The starting design was a nanobody directed at a DUF5615 domain-containing protein from Actinomycetes.

Target sequence: MSAERLLLDEMFSPQLAQALHDDGFDVRAVAGDPSLAAASDVDVATWAARDGRRVLTENVRDYVPLVSALEPPLRLLLTSSRRYPRSRRNPAPLLKALTDWLGAGVDRGPIEWLP

Starting nanobody: QVQLQESGGGLVQAGGSLRLSCAAAGRTISDYDMGWFRQAPGKEREFVGTMFTEEDFPYYADSVKGRFIISRDNAKNTVYLQMNSLKPEDTAVYYCAAARYGGTLSSSYEYWGQGTQVTVSS

This is the structural model for those sequences.
Amino acid sequence: MSAERLLLDEMFSPQLAQALHDDGFDVRAVAGDPSLAAASDVDVATWAARDGRRVLTENVRDYVPLVSALEPPLRLLLTSSRRYPRSRRNPAPLLKALTDWLGAGVDRGPIEWLP
Amino acid sequence: QVQLQESGGGLVQAGGSLRLSCAAAGRTISDYDMGWFRQAPGKEREFVGTMFTEEDFPYYADSVKGRFIISRDNAKNTVYLQMNSLKPEDTAVYYCAAARYGGTLSSSYEYWGQGTQVTVSS
Repeated sequence: MSAERLLLDEMFSPQLAQALHDDGFDVRAVAGDPSLAAASDVDVATWAARDGRRVLTENVRDYVPLVSALEPPLRLLLTSSRRYPRSRRNPAPLLKALTDWLGAGVDRGPIEWLP
Repeated sequence: QVQLQESGGGLVQAGGSLRLSCAAAGRTISDYDMGWFRQAPGKEREFVGTMFTEEDFPYYADSVKGRFIISRDNAKNTVYLQMNSLKPEDTAVYYCAAARYGGTLSSSYEYWGQGTQVTVSS
């Protein structure tokens, strides 16, 4: 049994990853990681899959085709800025949603939407 | 709000093909993730594939990838499952499902059809 480990794609702030880490979750962000600087979506996905991390992204078009194209397979958590804006003014709803999702401990599919 | 009706099921020999239709009423399907699931007797409902609303790219379960094709006809408000190279293991009741944020888990889907039986004889 393994807890979910996330990688936030480049559109999400490193401060969000830090807040989740402070809540006890294993979360990294592309945006704050020098080893992933200037990495393509394919490079990010490959690294995440090999490190056993689910990628949080809004970019269905670029990431969904990669799920079964990689070995080991990529896993995704999808979100929509319509539901969870990435605004710096009020990041708390996204943080709460991710905390609740990570803490729930239920069965997960390879591609899920953040509820 | 959304009513879904599957059709096109039946009996087919192994190696054959069959096309299922899922006609929707109430709301336009272009606003929803449209999923296909199946349930064989005595087994849990199994994910088959999803057409994501934000892109016209389907995602398939490994067991059907390369054999099944999901397509959408927005003018008819209908999604299709073209099933090729059918195997006896594909025998199941097939369900169409819709959700704004569905993904690959059946528990994430809000609206369900009644199902259509597909039987693949050896």

Residues are numbered sequentially along each chain, not by an antibody scheme. All structures and outcomes described here, whether gains, losses or neutral effects, are computational predictions rather than measurements.

The nanobody sat across a helical patch and a neighbouring strand of the target. From CDR2, F52 lay against target V60, V64 and I111, E55 against R61, and Y59 against V67, P110 and I111. From CDR3, Y101 met target S80, R83 and W113, T104 hydrogen-bonded to the backbone of I111, and L105 rested on R108, G109 and E112. D33 of CDR1 hydrogen-bonded to target W113. Each mutant was compared with the reference, the best design up to that point, which was initially this one.

The replacement G103R scored far below the reference. The glycine in CDR3 had only grazed target I111 and W113, and the mutant could not be placed reliably on the target. A glycine with little contact can still matter: it may occupy a space too tight for arginine, or allow a bend that other residues resist.

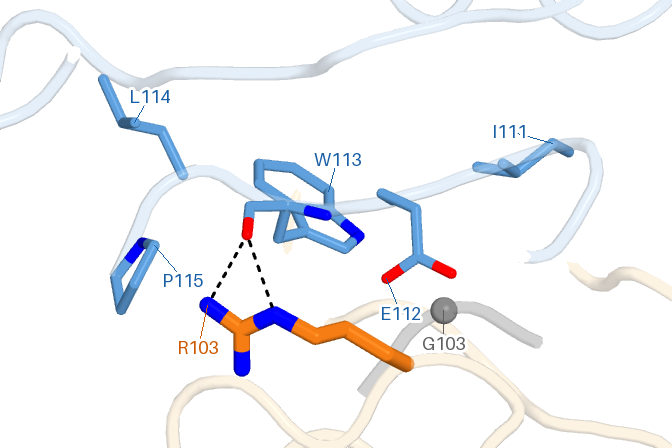
G103R is shown near target I111, E112 and W113, with the old side chain gray, the new one orange and target residues blue. Here and below, any dashes link polar atoms that lie close in one sampled model; the text counts only contacts that most of the models share.

With T104S and L105I together, computed binding went down sharply. T104 had lain against target P110 and I111, and L105 against the stretch around G109. No dependable binding mode emerged for the mutant. Serine lacks threonine's methyl group and isoleucine branches closer to the backbone than leucine, so either could have spoiled a close fit.

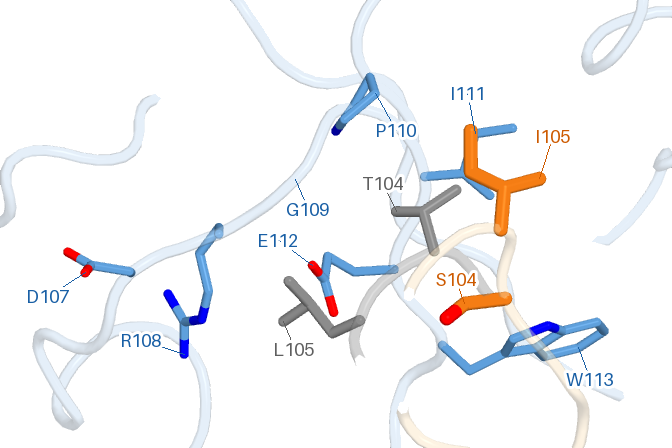
T104S and L105I are shown beside target residues D107 to W113.

Y101S was predicted to be very harmful. The tyrosine had spanned target S80, R83 and W113, whereas the mutant's position was uncertain. Serine retains a hydroxyl, but probably could not replace the broad ring surface that suits arginine and tryptophan neighbours.

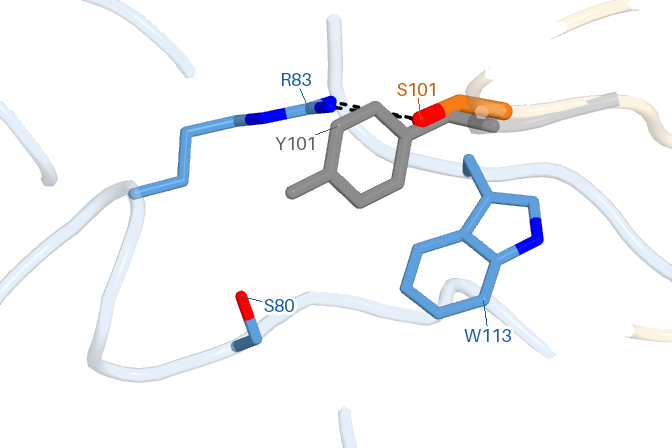
Y101S is shown with target S80, R83 and W113.

G102I was far inferior by the score. This CDR3 glycine had brushed target W113, and with isoleucine there the model found no convincing arrangement. A branched side chain may have crowded the tryptophan or strained the loop.

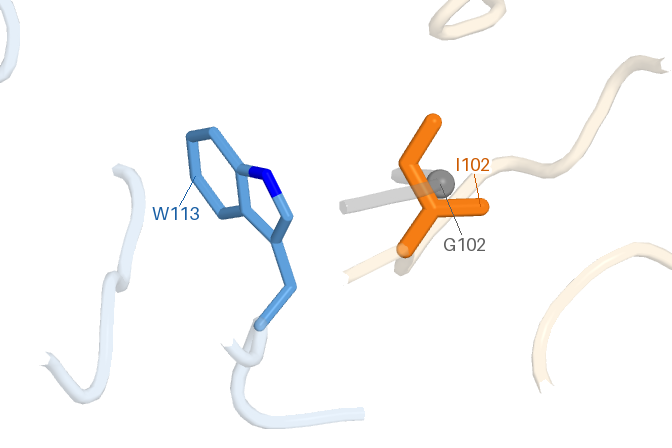
G102I is shown next to target W113.

The E55N mutant scored above the reference and took its place. Asparagine lay against target R61, as glutamate had, and the neighbouring binder residue E54 gained contact with target V60. Glutamate might seem the natural partner for arginine, but it had formed no salt bridge in the model. The shorter, neutral side chain perhaps let CDR2 settle more comfortably on the helix.

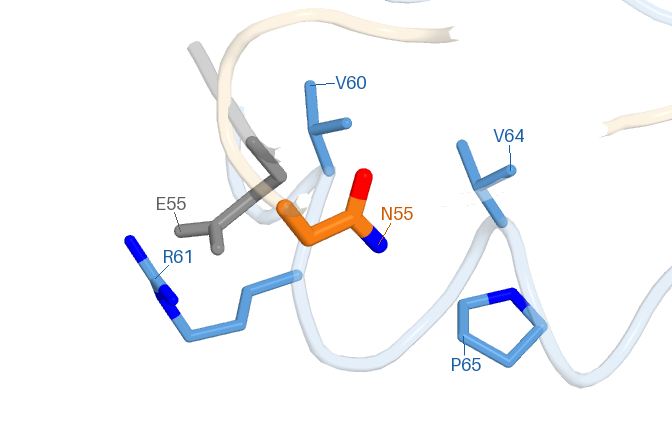
E55N is shown with target V60, R61, V64 and P65.

On this new background, G102V sent computed binding steeply down. The light contact with target W113 gave way to an unresolved placement. Valine is smaller than isoleucine yet fared similarly, suggesting that the position had little tolerance for branched side chains.

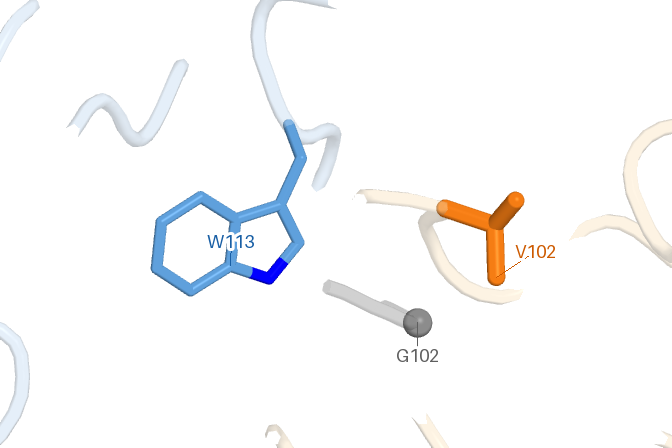
G102V is shown beside target W113.

The double mutant D33S/Y101N scored far below the reference. Serine hardly reached target W113, to which aspartate had hydrogen-bonded. Asparagine still met W113 but lost the tyrosine's contacts with target S80 and R83, and binder N55 shifted from target R61 to V60. The result agreed with a need for a large ring at 101, although the lost hydrogen bond may also have contributed.

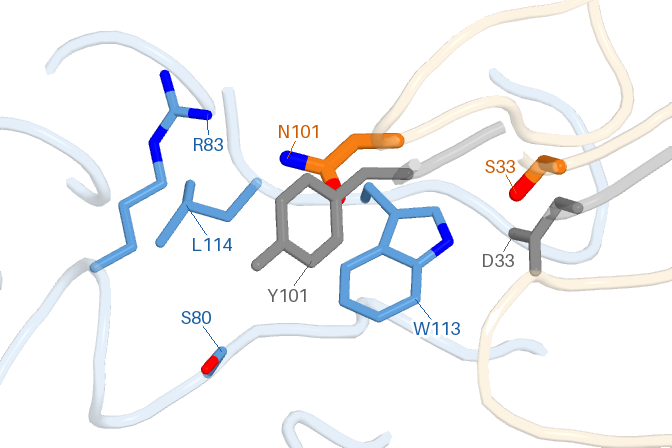
Y101N and D33S are shown with target S80, R83 and W113.

T104W was predicted to be strongly harmful. Threonine had fitted against target P110 and I111, with its backbone bonded to that of I111, but the mutant had no trustworthy pose. Backbone pairing requires a close approach, which the bulky indole ring probably obstructed.

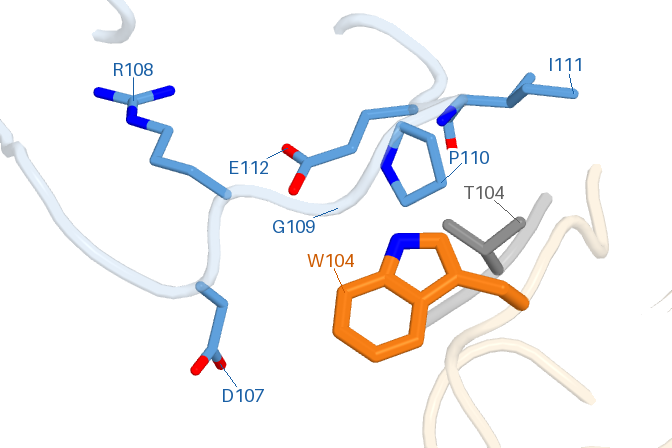
T104W is shown along target residues D107 to E112.

F57V combined with G103L was markedly inferior by the score. F57 of CDR2 had touched target P65, and G103 had skimmed I111 and W113. The mutant's placement was too uncertain to assign new contacts. Loss of the glycine could have sufficed, given G103R, so little could be concluded about valine at 57.

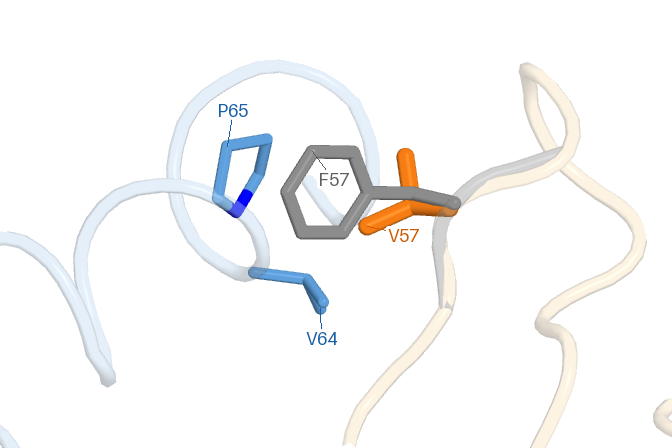
F57V is shown near target V64 and P65, with the mutant laid onto the earlier design's pose.

For F52L with G103D, computed binding fell a long way, and no reliable complex was obtained. Leucine offered less surface than the ring that had covered target V60, V64 and I111, while aspartate brought a charge to a site beside nonpolar I111 and W113. Their effects could not be separated.

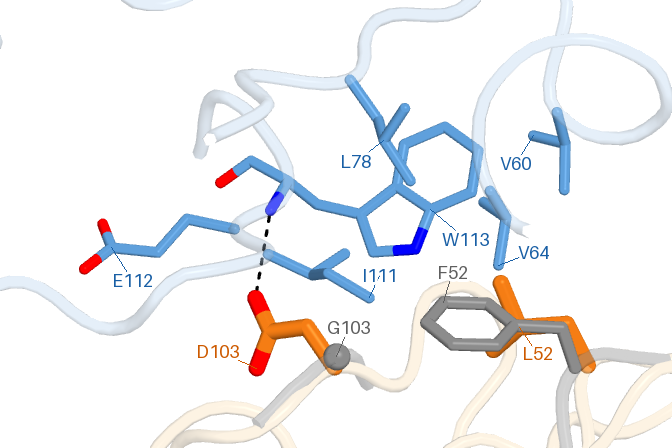
F52L and G103D are shown with target V60, V64, I111 and W113.

Y59D scored far below the reference. The tyrosine had covered target V67, P110 and I111, linking the helical patch to the strand, and the mutant could not be positioned with confidence. A short, charged side chain was presumably a poor partner for this hydrophobic surface.

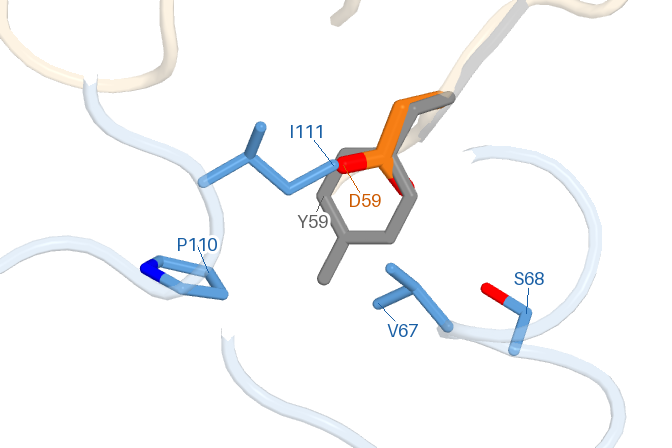
Y59D is shown near target V67, S68, P110 and I111, with the mutant laid onto the earlier design's pose.

Pairing F52L with G103K was predicted to be very harmful. The contacts of F52 with the target's valines and of G103 with its strand again gave way to an uncertain pose. Acidic and basic residues at 103 had now fared alike alongside F52L, which pointed to a problem other than the sign of the charge, such as crowding or the shared leucine.

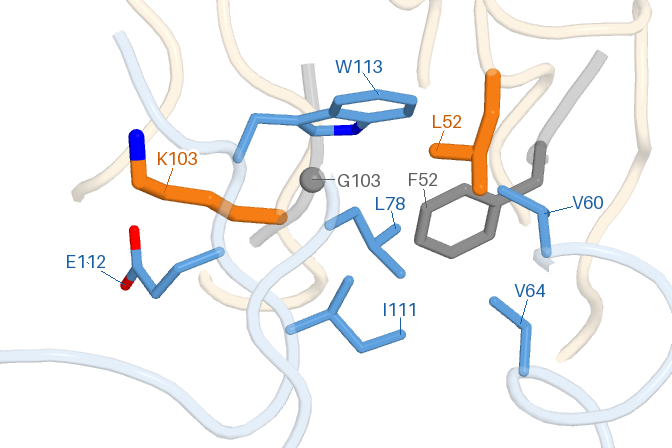
F52L and G103K are shown among target V60, V64, L78, I111 and W113.

F52H alone was far inferior by the score. Histidine retained the contacts with target V60, V64 and I111. New hydrogen bonds even appeared, from binder N55 to the target V60 backbone and from the binder G102 backbone to target W113, although L105 lost target E112. These changes hardly explained so large a drop. A plausible cause was the cost of burying a polar ring among hydrophobic side chains.

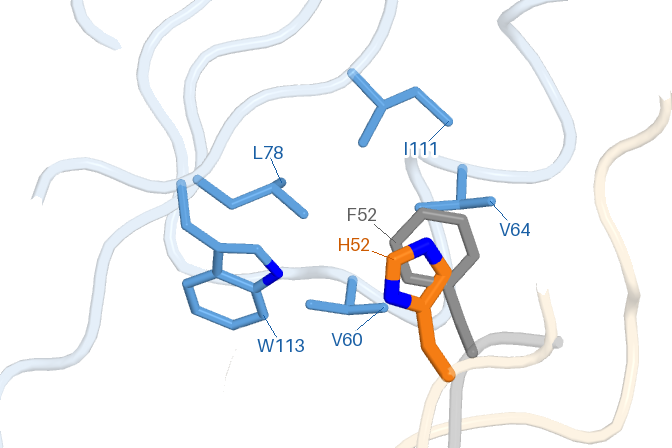
F52H is shown with target V60, V64, L78, I111 and W113.

With N55F, computed binding went down. Phenylalanine touched target V60 as well as the R61 that asparagine had met, but binder E54 lost its own contact with V60. The ring may simply have displaced a neighbour, consistent with this position favoring a compact residue.

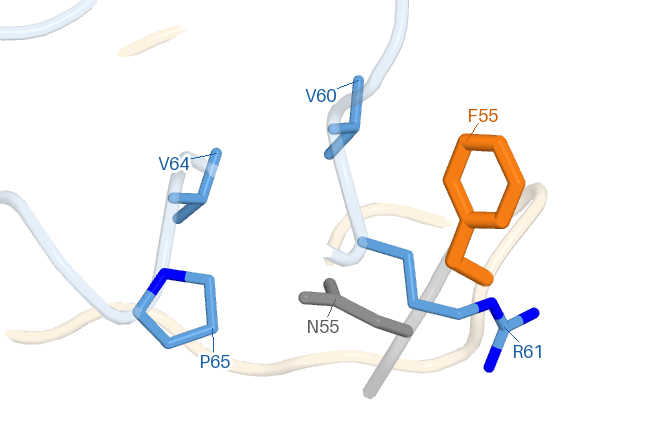
N55F is shown against target V60, R61, V64 and P65.

The F52I/E54I mutant scored below the reference. I52 only grazed target V60, I111 and W113, where phenylalanine had sat firmly against V60, V64 and I111. I54 made slight contact with target V60 and lacked the hydrogen bond from the E54 backbone to target R61. Both new side chains were hydrophobic, but apparently neither had the shape to fill its site.

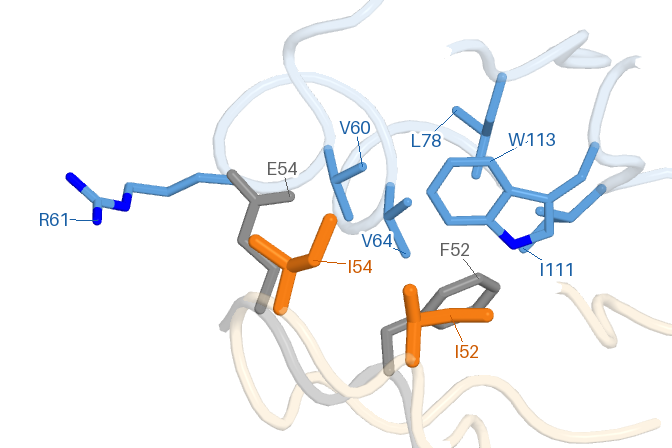
F52I and E54I are shown with target V60, R61, V64, I111 and W113.

F57I together with S108R was superior by the score, and this mutant became the reference. Where phenylalanine had met only target P65, isoleucine lay along V60, R61, V64 and P65. In CDR3, serine had made no lasting contact, whereas the binder's new R108 formed a salt bridge with target E112 and a hydrogen bond to the target D107 backbone. Binder F52 also reached target L78 and W113, while a few contacts lapsed, including that of Y101 with target S80. Closer fit on the helix and charge pairing at the strand were both plausible benefits, but neither replacement was tested alone.

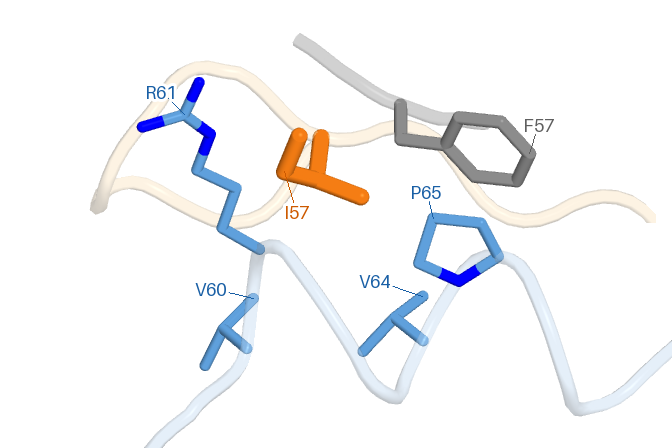
F57I is shown with target V60, R61, V64 and P65.

P58A was predicted to be harmless, scoring about level with the reference, and was not carried forward. Alanine, like proline, only brushed target V64. Elsewhere, binder R108 exchanged its hydrogen bond to the target D107 backbone for one to the W113 backbone, and other contacts came and went. The proline ring seemed to contribute little to the interface.

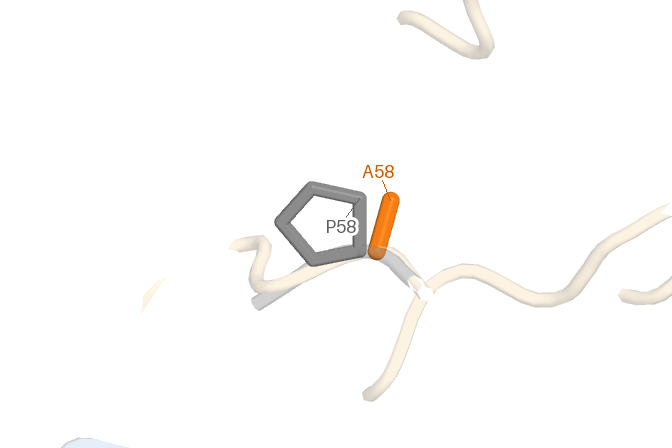
P58A is shown with no target residue close enough to be drawn.

The best design overall thus carried E55N, F57I and S108R. It scored far above the starting nanobody, and its interface was predicted with confidence.

Final nanobody: QVQLQESGGGLVQAGGSLRLSCAAAGRTISDYDMGWFRQAPGKEREFVGTMFTENDIPYYADSVKGRFIISRDNAKNTVYLQMNSLKPEDTAVYYCAAARYGGTLSSRYEYWGQGTQVTVSS

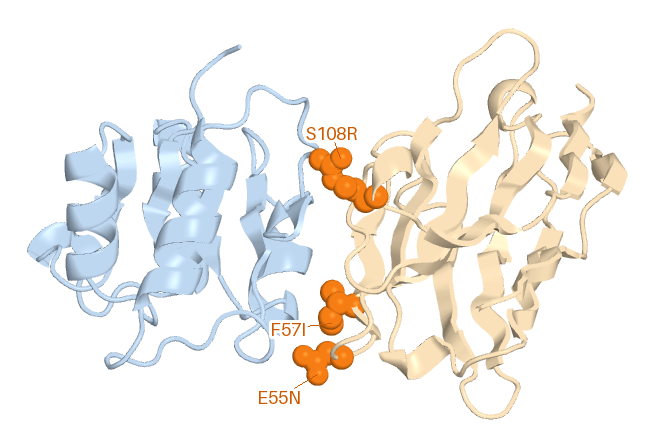
The whole final complex is shown with the target pale blue, the binder pale orange and the side chains that differ from the start as orange spheres.

Against this target, the predictions favored nonpolar cover for the surface formed by V60, V64, V67, P110 and I111, supplied by phenylalanine at binder position 52 and tyrosine at 59. Target R83 and W113 were best matched by tyrosine at binder 101, with D33 retained as a hydrogen-bond partner for W113. Along the target strand, the preferred CDR3 kept glycines at 102 and 103, a threonine at 104 pairing with the I111 backbone, and leucine at 105. At the edges, the predictions favored a compact, neutral asparagine at binder 55 and, as a pair, isoleucine at 57 against the helix and arginine at 108 opposite target E112. They argued against adding bulk at binder positions 102 to 104 or at 55, and against trading the aromatic residues at 52, 59 and 101 for smaller or more polar ones.